# Editing a minibinder against the phosphocarrier protein HPr

Our target is the phosphocarrier protein HPr from Halobacteria.

Target sequence: MERIVEVVPDAGLHARPASQLVQAANRFDSEITVGRAGGGDAVGANSMLAVTGLSIEHGESVRITADGDDAEAALDELEALLTTPVEDEEEDSE

Starting binder: SLIEKLRKNSIKYAKELIKEGKKKKAKFIKQNYKDAVVLFNAGSISQMEEDLELVKNMLKDEKNPVMRKYLKKTIKIFKEMLKELKKAAQ

Here is the predicted structure of the unmutated complex.
Amino acid sequence: MERIVEVVPDAGLHARPASQLVQAANRFDSEITVGRAGGGDAVGANSMLAVTGLSIEHGESVRITADGDDAEAALDELEALLTTPVEDEEEDSE
Amino acid sequence: SLIEKLRKNSIKYAKELIKEGKKKKAKFIKQNYKDAVVLFNAGSISQMEEDLELVKNMLKDEKNPVMRKYLKKTIKIFKEMLKELKKAAQ
Repeated sequence: MERIVEVVPDAGLHARPASQLVQAANRFDSEITVGRAGGGDAVGANSMLAVTGLSIEHGESVRITADGDDAEAALDELEALLTTPVEDEEEDSE
Repeated sequence: SLIEKLRKNSIKYAKELIKEGKKKKAKFIKQNYKDAVVLFNAGSISQMEEDLELVKNMLKDEKNPVMRKYLKKTIKIFKEMLKELKKAAQ
């Protein structure tokens, strides 16, 4: 199961948004990967180093895949995280 | 060495979690070890600090006793690694 999501947080997939993604992905049983929507290699959402290494910025789209019994719930939460503006959440931007 | 200490910690708990059927947690442990080795050998203080904070935050929500023990020991080892990296950067 996969979903294309635009990254709304100003920091992109760096710092707090990346950490929130990795933490959220680790709460689900599904195997989760993240990659650039335009193509290229996907990485496991279980690695802060790998996720930030994608160098995905604000406004770019990512492909999130989830494989497992809770895949839909996982994609729903991860999409909500990536599409939520950060100005309402503390510590998202520096 | 701190890397060998982290490796032994990671192997022990990954094996225990596989026995519990917690394959995804075991996969995280293995990946976290690999990432920490890369960062420590590269001297990447800020990225290691980000990984330490991730592990601390994961501990706050973790309910599995084996995973909690892994996270606690890993936090201690990451703090020692950071102390060594900061001393070497002086």

Every structure and every change in binding here is a computer prediction, with nothing measured at the bench.

## Lys27Arg/Gln47Leu/Asp61Glu

We begin with three binder residues. Lys27, on helix 2, forms a salt bridge with the target's Glu31, while on helix 3, Gln47 grazes the target's Leu49 and Asp61 its Arg27. Once the edits are introduced, the design is predicted to bind more tightly, so we keep all three.

The new arginine retains the bridge, and Leu47 brushes HPr's Met48, Leu49 and Thr52. Glu61 now hydrogen-bonds to HPr's Gln23 and pairs with its Arg27. Its longer reach may help, but we cannot divide the credit.

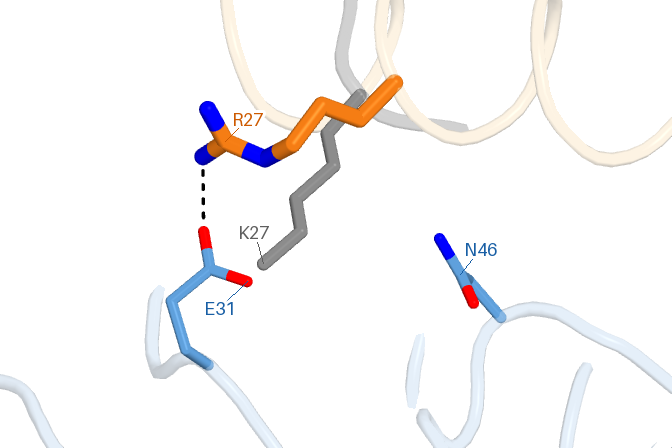
Lys27Arg beside the target's Glu31 and Asn46, with the old side chain gray, the new one orange and target residues blue. Throughout, dashed lines are the polar contacts of just the one model drawn; some don't hold up in repeat predictions, and the text doesn't count them.

## Arg27Tyr/Phe28Tyr/Asp35Ser

On the binder's helix 2, Arg27 pairs with HPr's Glu31, Phe28 rests against its Asn46, and Asp35 hydrogen-bonds to its Ser47 and touches Leu49. The predicted consequence for complex formation is a large loss. No reliable arrangement emerges, and any of the three edits could be responsible.

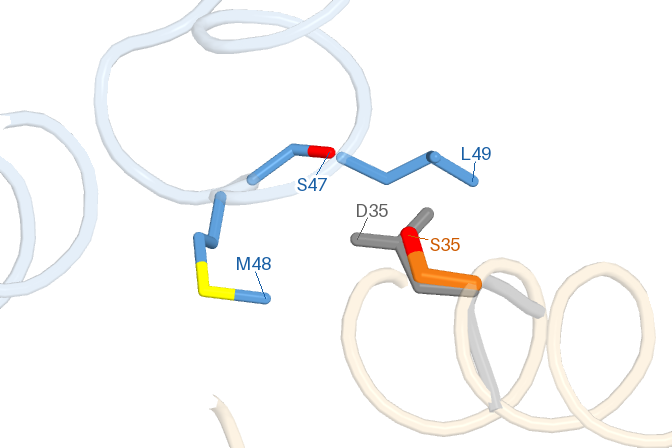
Asp35Ser, overlaid on the earlier design's pose, near the target's Ser47, Met48 and Leu49.

## Glu50Asp

The binder's Glu50, on helix 3, lies against the target's Ala15, Arg16 and Met48. Adding this edit should make binding weaker. Of those partners, aspartate keeps only Met48. The charge is the same but the side chain is a carbon shorter, so reach probably matters.

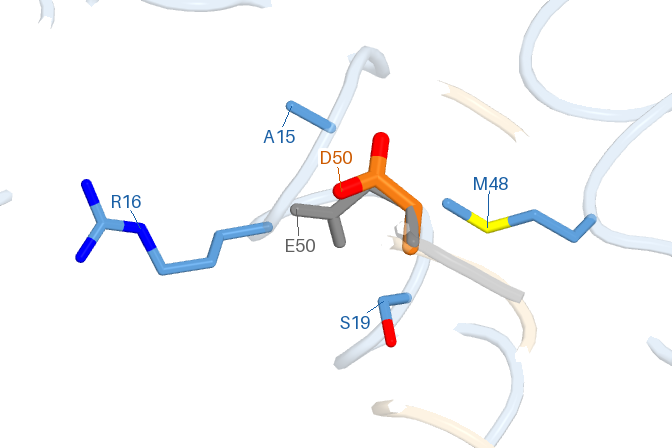
Glu50Asp with the target's Ala15, Arg16, Ser19 and Met48.

## Asp35Trp

Now we change only the binder's Asp35, the partner of HPr's Ser47 and Leu49. The computed effect is strongly unfavorable, and the binder can no longer be placed with confidence. Tryptophan cannot accept a hydrogen bond as aspartate does, and its bulk may also crowd the site.

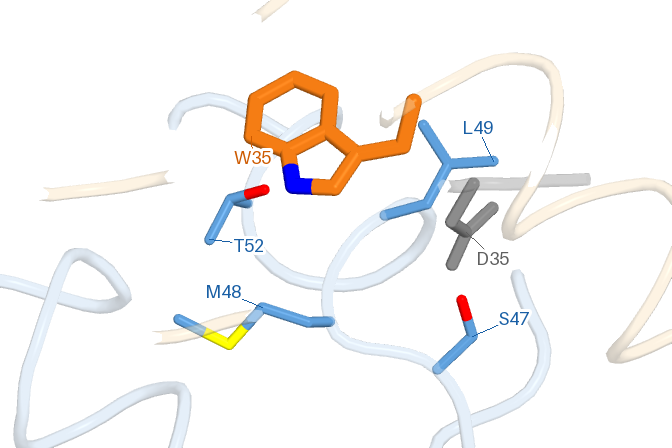
Asp35Trp near the target's Ser47, Met48, Leu49 and Thr52.

## Leu39Ile/Ser44Ala/Glu50Asn

The binder's Leu39 sits against HPr's Leu49, its loop residue Ser44 has no steady partner, and its Glu50 meets HPr's Ala15, Arg16 and Met48. With these edits, we expect a much weaker binder. Ile39 only skims Leu49, Ala44 makes no lasting contact, and Asn50 keeps just Met48. Shortening position 50 again looks costly, though the other edits may contribute.

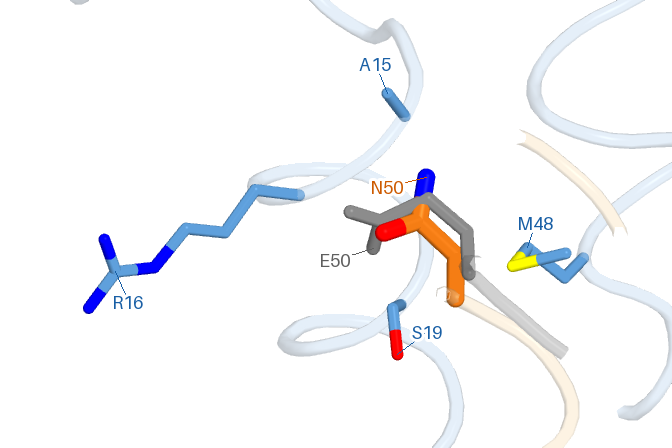
Glu50Asn with the target's Ala15, Arg16, Ser19 and Met48.

## Arg27Leu

Here we replace the binder's Arg27, which bridges to HPr's Glu31. The modelled result is a loss in binding. Leucine just brushes the target's Glu31 and Asn46, and a hydrocarbon side chain may be a poor neighbor for these polar groups.

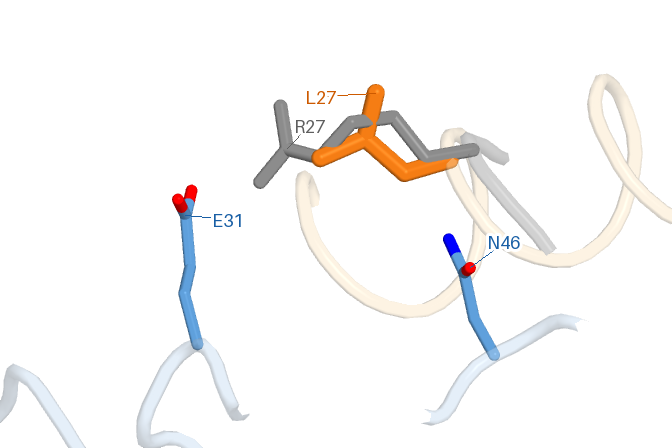
Arg27Leu beside the target's Glu31 and Asn46.

## Phe28Met

The binder's Phe28 leans on the target's Asn46. Putting methionine there should weaken binding greatly. The predicted complex becomes uncertain even though both residues are hydrophobic. Perhaps the flat, rigid ring gives support that a flexible chain cannot.

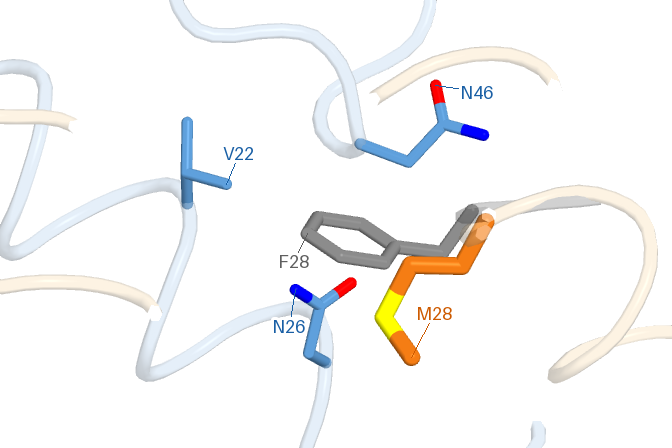
Phe28Met near the target's Val22, Asn26 and Asn46.

## Phe28Trp/Gln31Arg/Met58His

The binder's Phe28 and Gln31 both touch HPr's Asn46, and Gln31 also meets its Ser47. From helix 3, Met58 contacts HPr's Asn26. The predicted effect is very unfavorable, with no trustworthy binding geometry. Larger side chains may crowd Asn46, but this variant cannot isolate the cause.

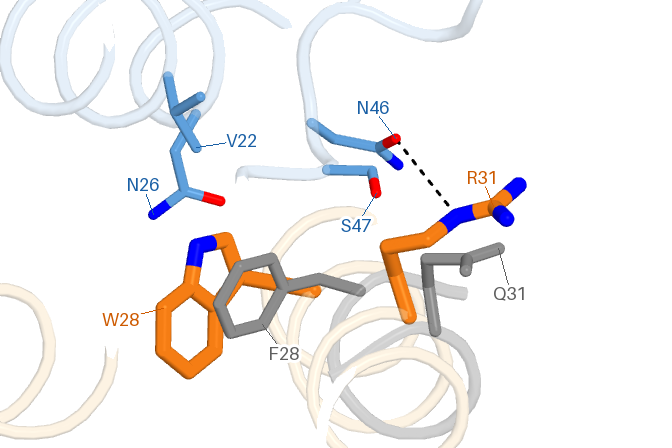
Gln31Arg and Phe28Trp with the target's Val22, Asn26, Asn46 and Ser47.

## Val38Trp

Val38, on the binder's helix 2, touches HPr's Leu49. With tryptophan in its place, the binder is predicted to be neither much tighter nor much weaker, so valine stays. The ring also lies against Leu49 and finds no other partner, suggesting room for bulk but little reward.

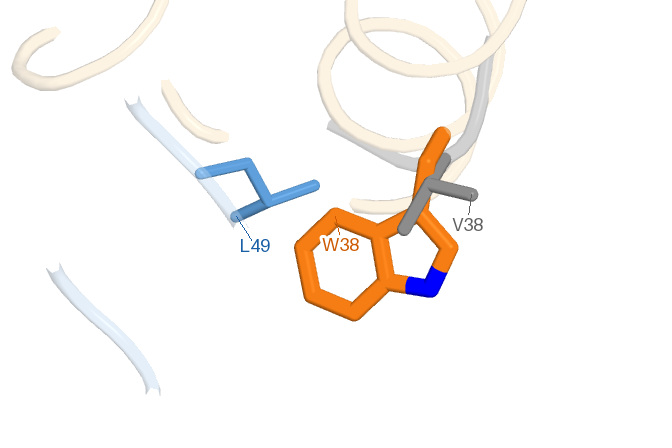
Val38Trp beside the target's Leu49.

## Lys24Gln/Phe28Ala/Glu61Leu

Lys24, on the binder's helix 2, hydrogen-bonds to the target's backbone at Ala25, Phe28 and Ser30. The binder's own Phe28 meets HPr's Asn46, and its Glu61 engages HPr's Gln23 and Arg27. For complex formation, the prediction is a steep loss, without a dependable structure. Removing two charges and a ring together may take away too much support.

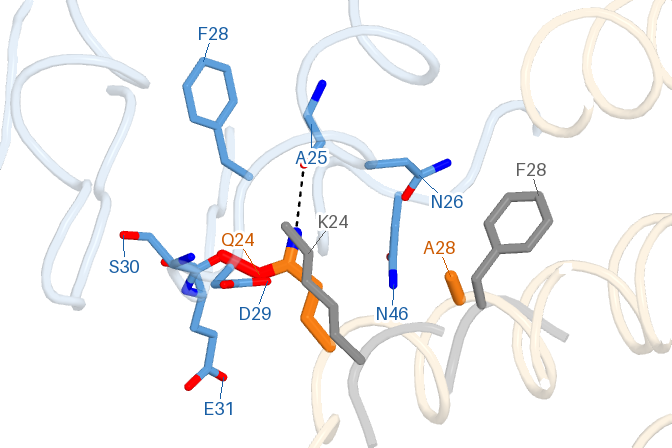
Lys24Gln and Phe28Ala with the target's Ala25, Asn26, Phe28, Asp29, Ser30, Glu31 and Asn46.

## Lys24Met/Asp35Met/Asn57Tyr

The binder's Lys24 bonds to HPr's backbone, Asp35 bonds to HPr's Ser47, and Asn57, on helix 3, grazes HPr's Gln23. These edits should make binding far weaker. The binder's placement becomes unclear, plausibly because methionine can reproduce neither polar anchor, although the tyrosine may share the blame.

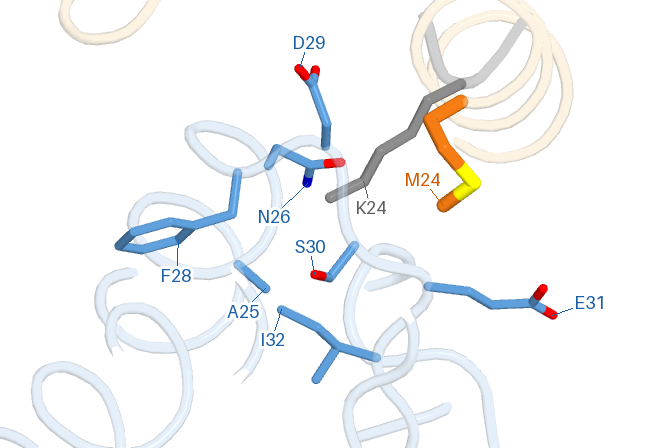
Lys24Met near the target's Ala25, Asn26 and Phe28 through Ile32.

## Asp51Gln

Asp51, on the binder's helix 3, lies against the target's Met48. The computed effect of glutamine is favorable, and this variant becomes the best design so far. Met48 is still the only partner, so the contacts don't explain the gain. A longer, neutral side chain may simply suit a hydrophobic neighbor better.

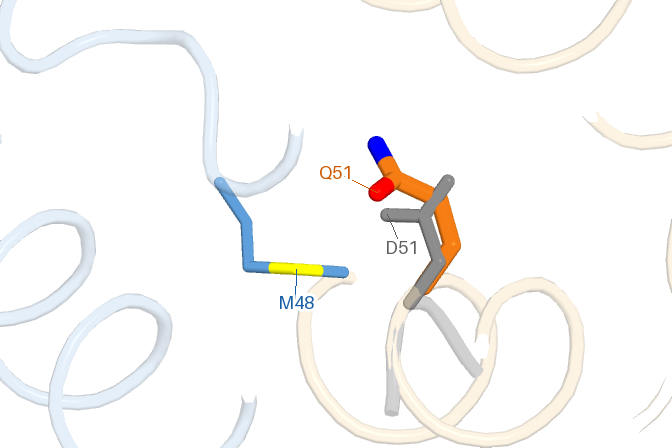
Asp51Gln beside the target's Met48.

## Phe40Gln/Leu54Met/Leu85Met

The binder's Leu54, on helix 3, touches HPr's Val22 and Gln23, while Phe40 on helix 2 and Leu85 on helix 4 have no steady target contact. Once edited, the binder is predicted to hold more tightly, and we carry all three forward.

Met54 keeps both partners and adds HPr's Ser19, while Gln40 and Met85 still make no lasting contact. Methionine's reach at position 54 is a plausible explanation, but effects on the binder's own fold could also count.

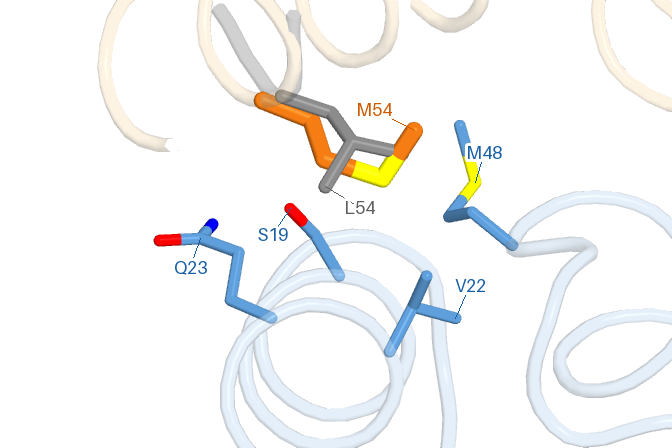
Leu54Met with the target's Ser19, Val22, Gln23 and Met48.

## Lys24Arg/Arg27Lys/Leu39Ala

The binder's Lys24 grips HPr's backbone, Arg27 pairs with HPr's Glu31, and Leu39 touches HPr's Leu49. The modelled consequence is a large loss, leaving no credible docked structure. Lysine made the Glu31 bridge in the starting design, so suspicion falls more on arginine's different shape at position 24 or the shortening at 39.

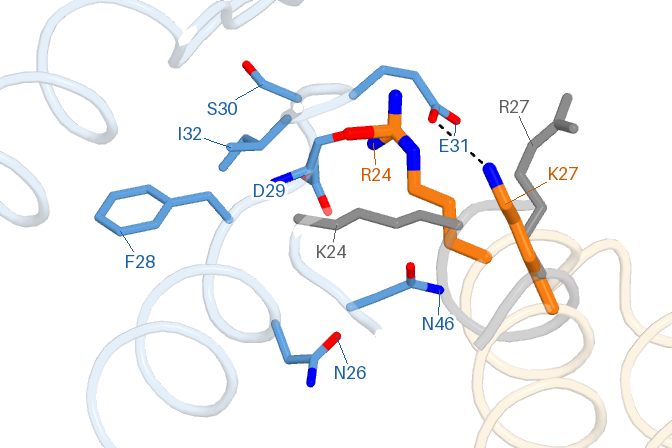
Lys24Arg and Arg27Lys with the target's Asn26, Phe28 through Ile32, and Asn46.

## Leu47His

The binder's Leu47 only brushes the target's Ala15, Met48 and Leu49. Histidine here should make binding much weaker. It has no steady contact, and nearby, the binder's Leu39 loses HPr's Leu49 while its Glu50 loses HPr's Arg16 and Ser19. Leucine may therefore help position its neighbors, despite its light touch.

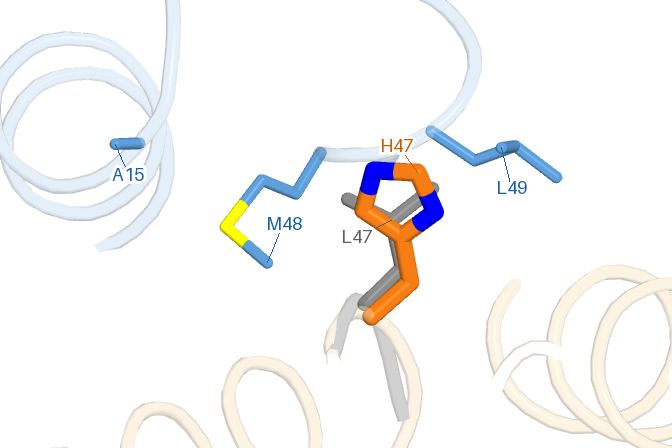
Leu47His near the target's Ala15, Met48 and Leu49.

## Arg27Asn

We return to the binder's Arg27 and its salt bridge with HPr's Glu31. The predicted effect of asparagine is essentially nil, and we retain arginine. Like leucine, asparagine only grazes HPr's Glu31 and Asn46, yet it is tolerated. So the bridge appears dispensable, and polarity may matter more than charge.

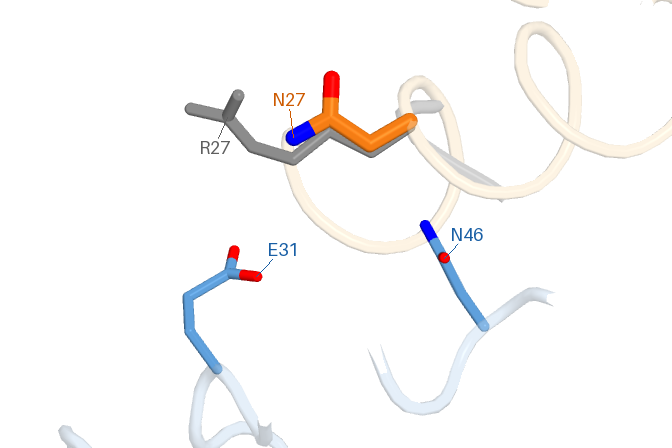
Arg27Asn beside the target's Glu31 and Asn46.

## Val38Phe/Leu39Arg/Glu61Lys

The binder's Val38 and Leu39 both contact HPr's Leu49, and its Glu61 by now only skims HPr's Arg27. With these edits in, we expect a far weaker binder, and its position on the target is unresolved. Since position 38 accepted tryptophan, likelier causes are a charge against Leu49 or lysine repelling the target's arginine.

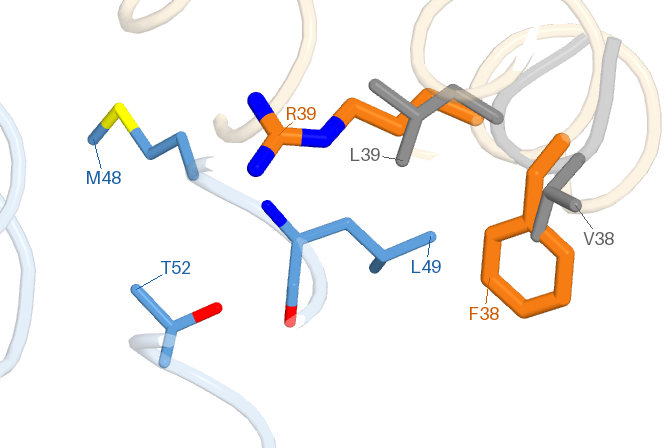
Leu39Arg and Val38Phe with the target's Met48, Leu49 and Thr52.

## What HPr wants from a binder

The best design overall carries Lys27Arg/Phe40Gln/Gln47Leu/Asp51Gln/Leu54Met/Asp61Glu/Leu85Met. It is predicted to bind far better than the start, with a confidently modelled interface.

Final binder: SLIEKLRKNSIKYAKELIKEGKKKKARFIKQNYKDAVVLQNAGSISLMEEQLEMVKNMLKEEKNPVMRKYLKKTIKIFKEMLKEMKKAAQ

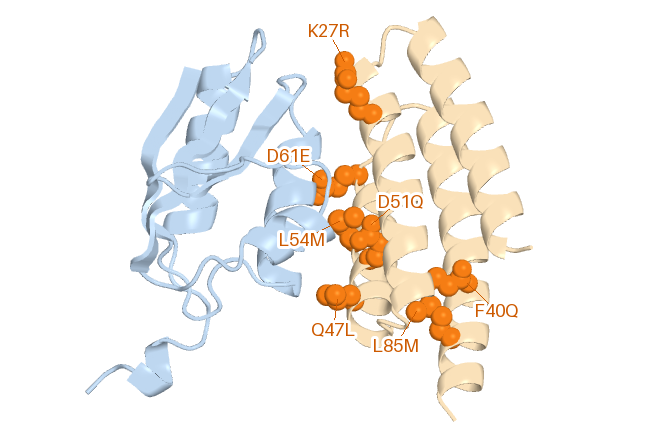
The whole final complex, with the target pale blue, the binder pale orange and side chains that differ from the start as orange spheres.

On the binder's helix 2, the predictions favor phenylalanine at 28 against HPr's Asn46, and aspartate at 35 for its Ser47. They also support lysine at 24 for the target's backbone and leucine at 39 for its Leu49, though those two were only changed alongside others. Position 27 seems to prefer a polar residue, and 38 tolerates a large hydrophobic one.

On helix 3, they favor leucine at 47 and glutamine at 51 near HPr's Met48, with glutamate at 50 long enough to reach its Ala15 and Arg16. Methionine at 54, across HPr's Ser19, Val22 and Gln23, and glutamate at 61, near its Arg27, each arrived in an improved group and remain untested alone.

The predictions warn against shortening the binder's Glu50, trading its Phe28 for a flexible chain, or placing leucine at 27, tryptophan at 35 or histidine at 47. Above all, they favor preserving the polar anchors and the hydrophobic contacts around the target's Met48 and Leu49, including ones that look slight.